A surface that mixes carboxylates with exposed hydrophobic side chains poses an awkward problem. A binder has to cover the greasy parts without stripping water from the charges and leaving them unpaired. Here an antibody Fv faced such a site on a DUF6894 domain-containing protein from Pseudomonadota.

Target sequence: MPRYFFHTQIGEDVISDPTGIELRDPDAAWEAARETIRAALRHPQDQARLMTACLVVADADGEVVLEFPFSEAVALPADGTPTRH

Starting design: VH: DVQLQESGPSLVKPSQTLSLTCSVTGDSIDSSRQSWIRKFPGNRLEYMGYVRSGGATYYNPSLKSRISITRDTSKNQYYLDLNSVTTEDTATYYCANYFVIYWGQGTLVTVSA VL: DIVLTQSPATLSVTPGNSVSLSCRASQSPFRMLHWYQQKSHESPRLLIKYSDVLASGIPSRFRGRGRGTRFRLSINSVETEDFGMYFCQQLVGRNYTFGGGTKLEIK

In silico complex, binder last:
Amino acid sequence: MPRYFFHTQIGEDVISDPTGIELRDPDAAWEAARETIRAALRHPQDQARLMTACLVVADADGEVVLEFPFSEAVALPADGTPTRH
Amino acid sequence: DVQLQESGPSLVKPSQTLSLTCSVTGDSIDSSRQSWIRKFPGNRLEYMGYVRSGGATYYNPSLKSRISITRDTSKNQYYLDLNSVTTEDTATYYCANYFVIYWGQGTLVTVSA
Amino acid sequence: DIVLTQSPATLSVTPGNSVSLSCRASQSPFRMLHWYQQKSHESPRLLIKYSDVLASGIPSRFRGRGRGTRFRLSINSVETEDFGMYFCQQLVGRNYTFGGGTKLEIK
Repeated sequence: MPRYFFHTQIGEDVISDPTGIELRDPDAAWEAARETIRAALRHPQDQARLMTACLVVADADGEVVLEFPFSEAVALPADGTPTRH
Repeated sequence: DVQLQESGPSLVKPSQTLSLTCSVTGDSIDSSRQSWIRKFPGNRLEYMGYVRSGGATYYNPSLKSRISITRDTSKNQYYLDLNSVTTEDTATYYCANYFVIYWGQGTLVTVSA
Repeated sequence: DIVLTQSPATLSVTPGNSVSLSCRASQSPFRMLHWYQQKSHESPRLLIKYSDVLASGIPSRFRGRGRGTRFRLSINSVETEDFGMYFCQQLVGRNYTFGGGTKLEIK
């Protein structure tokens, strides 16, 4: 299974993911990115700072495959978005 | 709530630099990606590149070293410079932000001798 | 770069009928795919974000679907204000490419 790395970019700073996660397909990677953002925002003291952050998802070759703004991922409606269980 | 407005010349001569300004209201340009897109005659859209928080840029390889995107956070503006234009650069130029969610009104730039 | 191929290039429809527009990606853009409407002399208007999320203020007759490499925009009961150009855009990597567009015109 492909391995994806979930880095957090806040301005010029990057919080790197040194381990990554093996995920079956791009759909699973999208859901993992969304959940990573939601998990990070569960800590209220971080919310103001993280709302300007972007999740940078890279593959094993280091290529950026998607960049997901925290503010957009949090704003997506749970009821209106098809998800796998 | 977020509004973007392009400004700059509508006519540019070949070999000159096309320079445009995007003025943003309703949000800080430091909170999202600030993009330039152009639409050619014939309805083809081309993503030109962005500048993001911290000042890092990305440029479409088709434009290579001809393009520069800069910003001034104190004015909440960002800019497009496109060097060495030809008639093939005639297009409507749009600024956009938040990963191309909010768009400006667009400005037609004609490159003609 | 991901190439987006939209079909058909032109679609003629009588108001009141329903249509479906196709966008095919050369490789999966995950669900980072937006749909826009552009009428003559206007800027693009966001209809659908992230494959299937209706944008704010957009009528529910618009519906996005798709995952993998195949995406569709449906318009149920086309209204006269719906005629114009429709574009898909992918936002994977850093080069956020567009499809070639579908022109929706009155039959």

All the structures were predicted, and every outcome was computed from the modelled interface rather than measured. Antibody residues are labelled heavy or light and numbered sequentially along each chain.

At the start, light Phe30 lay on a patch formed by the target's Tyr4, Pro26, Ala29, Trp30, Val65 and Leu66. Heavy Arg33 paired with target Glu67, and light Lys49 with target Glu72.

## Variant 1: heavy Ser53

Changing heavy serine 53 to arginine was predicted to impair binding severely. The serine, in CDR-H2, only grazed target Gly11, and with arginine the antibody could not be placed reliably on the target. The long side chain may not have fit, but there were no dependable contacts to confirm that.

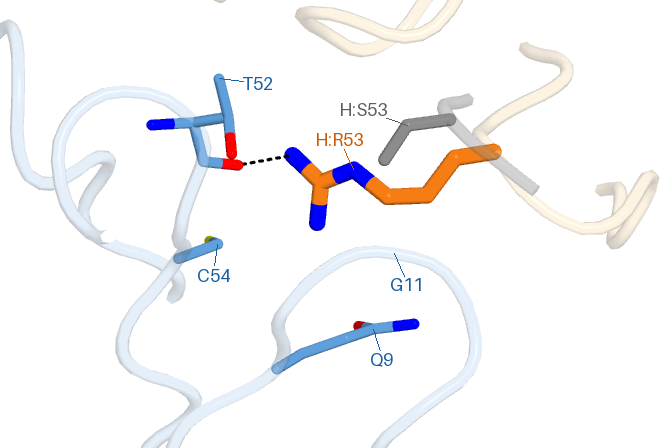
Heavy serine 53 (old side chain, gray) to arginine (new, orange), with target Gln9, Gly11, Thr52 and Cys54 in blue. The close-ups each come from a single predicted structure, whose polar contacts are dashed; only those that persist from model to model count as bonds in the text.

## Variant 2: heavy Tyr50

Computed binding went up on changing heavy tyrosine 50 to arginine, and this became the working design. The CDR-H2 tyrosine had hardly reached target Glu67, whereas arginine formed a salt bridge with it. A flexible cation probably suited that carboxylate better than a neutral ring did.

Other contacts rearranged too. Heavy Arg52 gave up its hydrogen bond to target Gln9 and took over heavy Arg33's bridge to Glu67. Light Arg94 paired with target Glu63, the backbone of light Leu54 hydrogen-bonded to target Thr83, and light Arg31 lost its bridge to target Glu31.

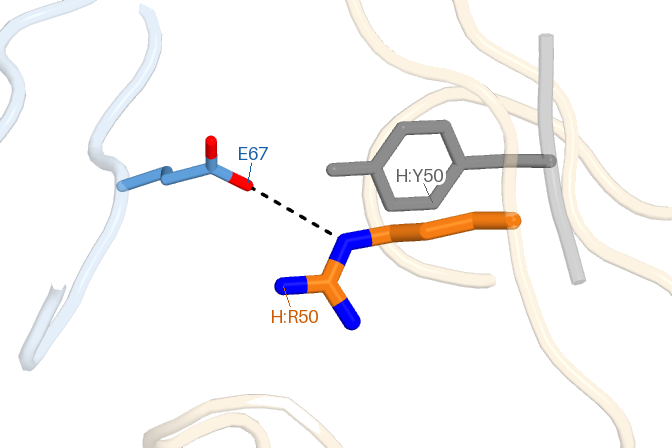
Heavy tyrosine 50 to arginine, beside target Glu67.

## Variant 3: heavy Arg52

Editing heavy arginine 52 to glutamine left predicted affinity much lower. This CDR-H2 arginine had rested against target Glu67 and formed a salt bridge, while glutamine offered only a hydrogen bond. Heavy Arg33 resumed its bridge to Glu67, and light Leu54 lost its bond to target Thr83. A neutral donor was apparently a poor substitute for charge here.

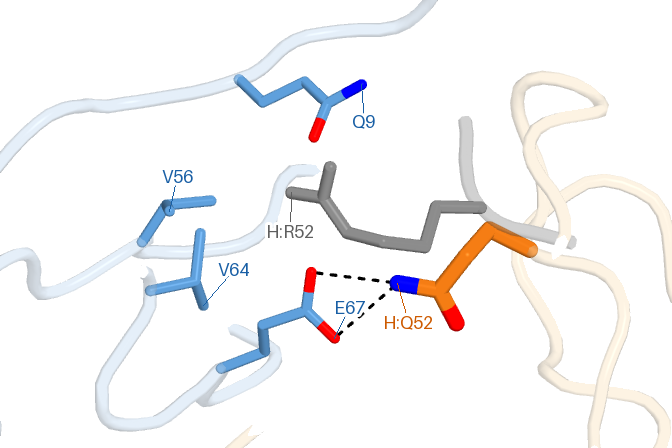
Heavy arginine 52 to glutamine, with target Gln9, Val56, Val64 and Glu67.

## Variant 4: light Ser28

The edit of light serine 28 to histidine was predicted to stabilize the complex and was carried forward. Both residues sat against target Pro26 from CDR-L1, but histidine also hydrogen-bonded to target Asp27. Its longer reach to that acid is a plausible source of the gain. Elsewhere, heavy Arg33 bridged to target Glu67, and the bond from light Leu54 to target Thr83 disappeared.

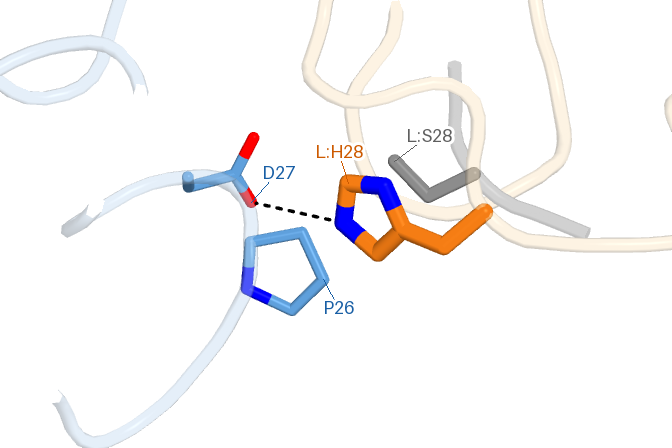
Light serine 28 to histidine, next to target Pro26 and Asp27.

## Variant 5: light Phe30

Predicted affinity was higher after changing light phenylalanine 30 to tyrosine, so this edit joined the working design. The CDR-L1 ring kept its contacts with target Tyr4, Pro26, Ala29, Val65 and Leu66 and gained a hydrogen bond to Tyr4. The added hydroxyl seems to have found a polar partner at no cost to hydrophobic packing.

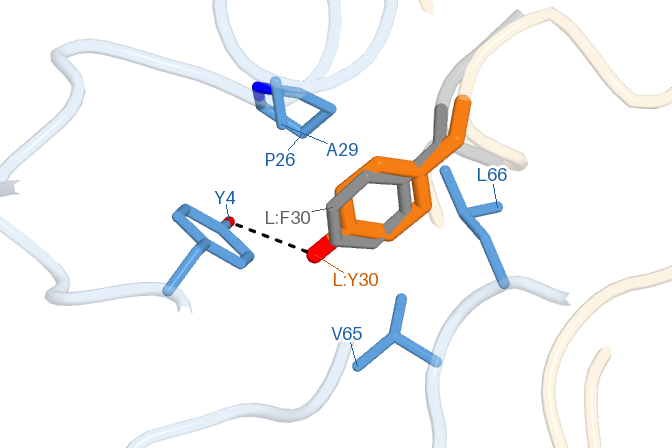
Light phenylalanine 30 to tyrosine, among target Tyr4, Pro26, Ala29, Val65 and Leu66.

## Variant 6: light Val92

Changing light valine 92 to leucine sent computed binding sharply down. Either side chain touched target Val65 from CDR-L3, but with leucine the antibody shifted on the target. Light His28 lost its contacts with target Pro26 and Asp27, heavy Ile101 left target Glu72, and light Tyr30 came against Asp27. The longer side chain probably could not fit without displacing the rest of the interface.

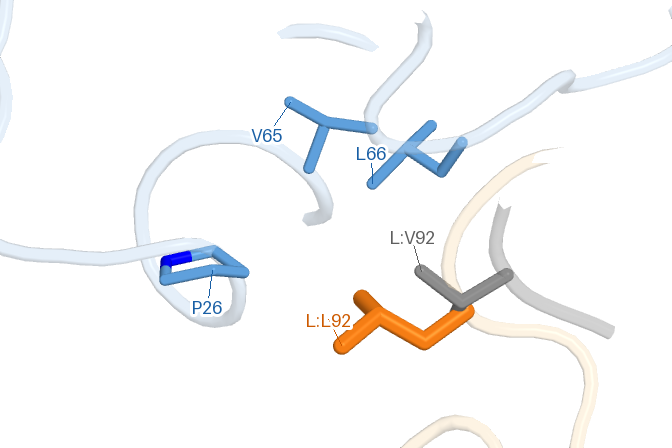
Light valine 92 to leucine, with target Pro26, Val65 and Leu66.

## Variant 7: heavy Ile101

The edit of heavy isoleucine 101 to tyrosine was predicted to destabilize the complex greatly. Isoleucine, in CDR-H3, had leaned on target Glu72. Tyrosine kept that contact and added a hydrogen bond, but light Tyr50 lost its own bond to the same glutamate, while heavy Arg52 gained one to target Gln9. The tyrosines may have competed for Glu72, though the contacts do not explain so large a drop.

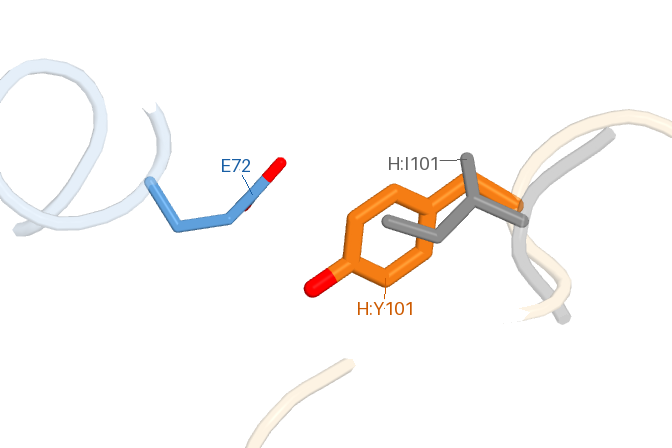
Heavy isoleucine 101 to tyrosine, beside target Glu72.

## Variant 8: light Tyr30

Predicted affinity was far lower after editing light tyrosine 30 to isoleucine. Of the whole patch that the ring had covered, isoleucine reached only target Pro26, and the hydrogen bond to target Tyr4 was gone. Light Met32 and light Val92 also came away from target Leu66 and Val65, and heavy Arg50 lost its bridge to target Glu67. This suggests that the broad ring helped seat the antibody in a way a shorter, branched hydrophobe could not.

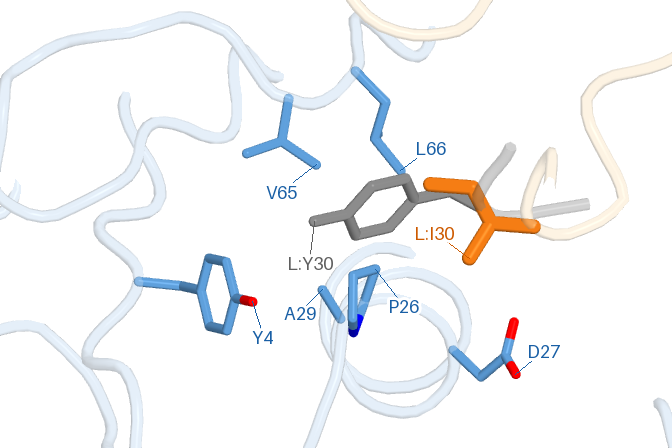
Light tyrosine 30 to isoleucine, with target Tyr4, Pro26, Asp27, Ala29, Val65 and Leu66.

## Variant 9: heavy Ser31

Changing heavy serine 31 to asparagine left computed binding about the same, and the working design kept serine. Neither polar side chain made a lasting contact with the target from this CDR-H1 position.

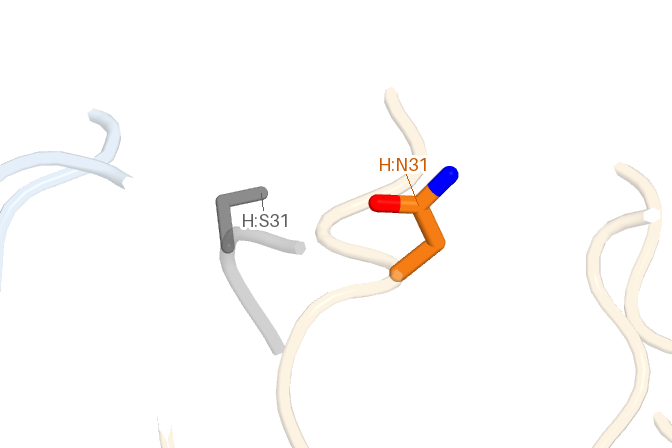
Heavy serine 31 to asparagine, with the old antibody laid onto the new pose and no target residue close enough to draw.

## Variant 10: heavy Ser53

The edit of heavy serine 53 to alanine made little difference to predicted affinity and was not kept. In the working design the serine now lay against target Gln9, and alanine did likewise. Given the earlier arginine, small size may have mattered more than the hydroxyl.

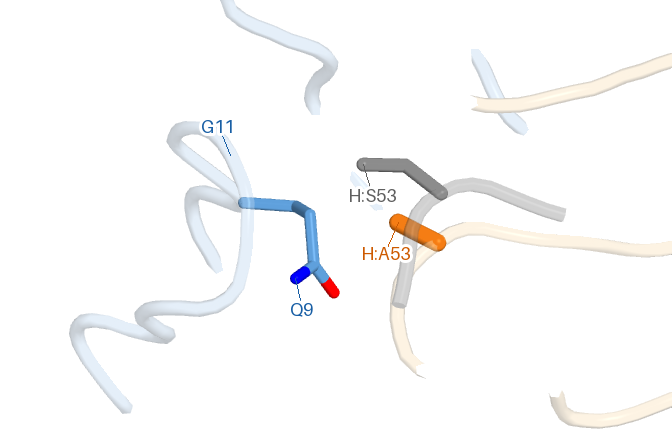
Heavy serine 53 to alanine, near target Gln9 and Gly11.

## Variant 11: heavy Ile101

Computed binding held steady on changing heavy isoleucine 101 to methionine, so isoleucine stayed. Methionine preserved the packing against target Glu72. New hydrogen bonds, from the heavy Gly54 backbone to target Glu12 and from heavy Tyr98 to Glu72, brought no net benefit. A flexible nonpolar chain was perhaps easier to accommodate here than tyrosine's rigid ring.

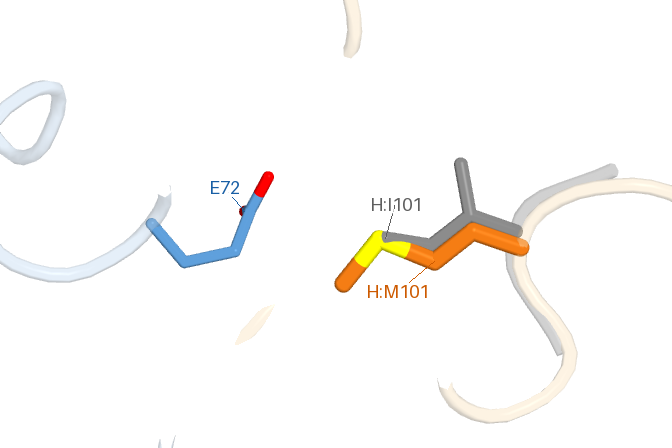
Heavy isoleucine 101 to methionine, beside target Glu72.

## Variant 12: heavy Ser31

Editing heavy serine 31 to leucine was predicted neither to improve nor to impair binding appreciably, and the edit was dropped. Like serine, leucine found no consistent partner on the target, so its hydrophobic surface presumably had nothing to cover.

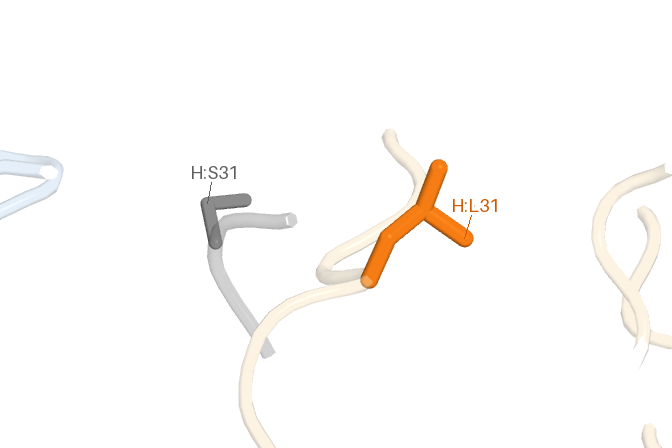
Heavy serine 31 to leucine, with the old antibody overlaid on the new pose and no target residue within drawing range.

## Variant 13: heavy Arg50

Changing heavy arginine 50 to aspartate lowered predicted affinity. The salt bridge to target Glu67 vanished, and aspartate made no stable contact in its place. Light Arg94 also lost its bridge to target Glu63, while heavy Ser31 came to touch target Thr52. Removing a cation and putting an acid near a glutamate likely explains the loss.

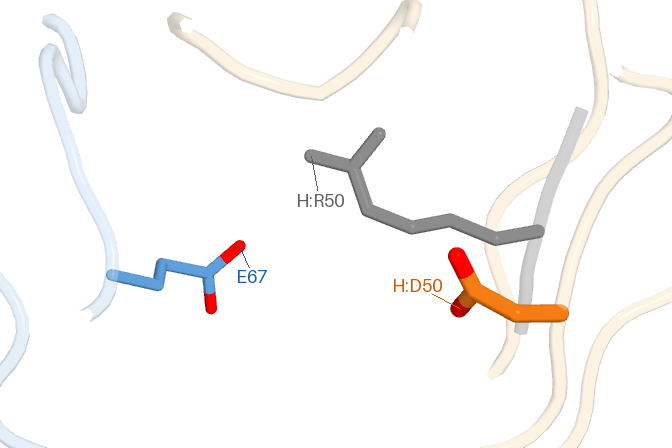
Heavy arginine 50 to aspartate, with target Glu67.

## Variant 14: heavy Tyr98

The predicted stability of the complex hardly moved with the edit of heavy tyrosine 98 to aspartate, and tyrosine was retained. The CDR-H3 ring had rested on target Pro69, which aspartate only brushed. That packing apparently contributed little.

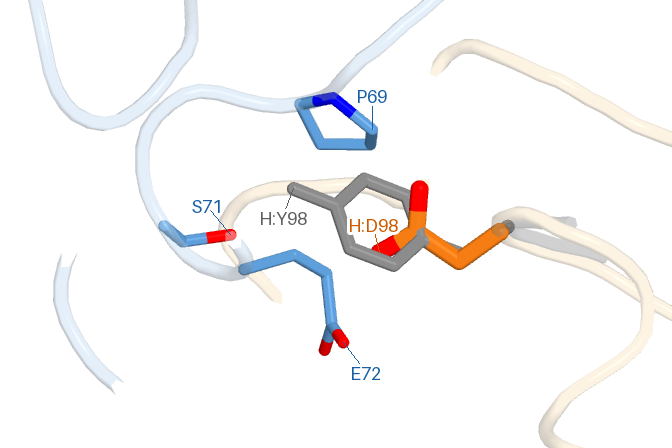
Heavy tyrosine 98 to aspartate, near target Pro69, Ser71 and Glu72.

## Variant 15: heavy Ser31

Changing heavy serine 31 to alanine left predicted affinity essentially level, and the edit was not adopted. Neither residue engaged the target steadily, so losing the hydroxyl probably cost nothing.

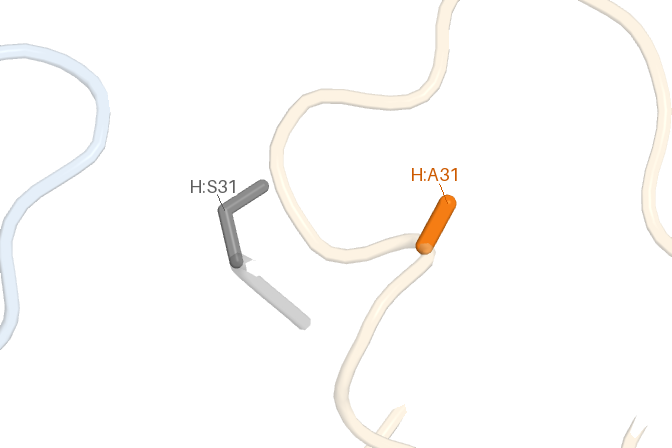
Heavy serine 31 to alanine, with the old antibody placed on the new pose and no target residue near enough to show.

## Variant 16: light Val53

Computed binding was about unchanged by editing light valine 53 to asparagine, and valine remained. From CDR-L2, valine had touched target Leu76 and Pro77, while asparagine kept only Leu76. This target loop did not seem to require a hydrophobic partner at that position.

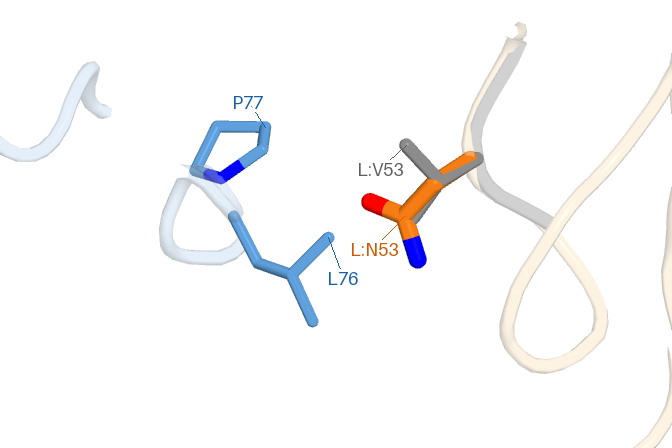
Light valine 53 to asparagine, with target Leu76 and Pro77.

## What the predictions favor

The best design was variant 5, which combined heavy tyrosine 50 to arginine, light serine 28 to histidine and light phenylalanine 30 to tyrosine. Its predicted affinity was much higher than the starting design's, and its interface was modelled with confidence.

Final design: VH: DVQLQESGPSLVKPSQTLSLTCSVTGDSIDSSRQSWIRKFPGNRLEYMGRVRSGGATYYNPSLKSRISITRDTSKNQYYLDLNSVTTEDTATYYCANYFVIYWGQGTLVTVSA VL: DIVLTQSPATLSVTPGNSVSLSCRASQHPYRMLHWYQQKSHESPRLLIKYSDVLASGIPSRFRGRGRGTRFRLSINSVETEDFGMYFCQQLVGRNYTFGGGTKLEIK

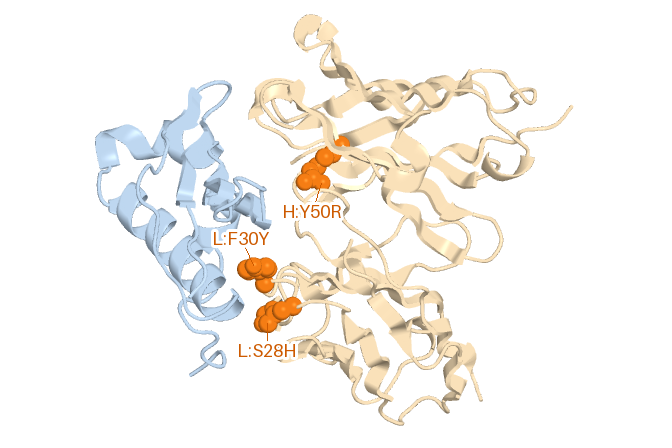
The whole final complex, with the target pale blue, the antibody pale orange and the side chains that differ from the start as orange spheres.

The predictions favor positive charge facing target Glu67, supplied by arginines at heavy 50 and 52. They favor an aromatic ring at light 30, preferably tyrosine, to cover the hydrophobic patch and bond to target Tyr4, along with a residue such as histidine at light 28 that can hydrogen-bond to target Asp27. Heavy Phe99 and light Tyr50 packed around target Phe68, and light Arg31, Lys49 and Arg94 paired with target glutamates, though no edit tested these residues.

Fit appears to matter too, favoring compact valine at light 92, a small residue at heavy 53, and isoleucine or methionine at heavy 101. Heavy 31, heavy 98 and light 53 tolerated the edits tried without gaining from them. The changes to avoid, on these predictions, are removing positive charge from heavy 50 or 52, giving up the ring at light 30, putting tyrosine at heavy 101, and adding bulk at light 92 or heavy 53.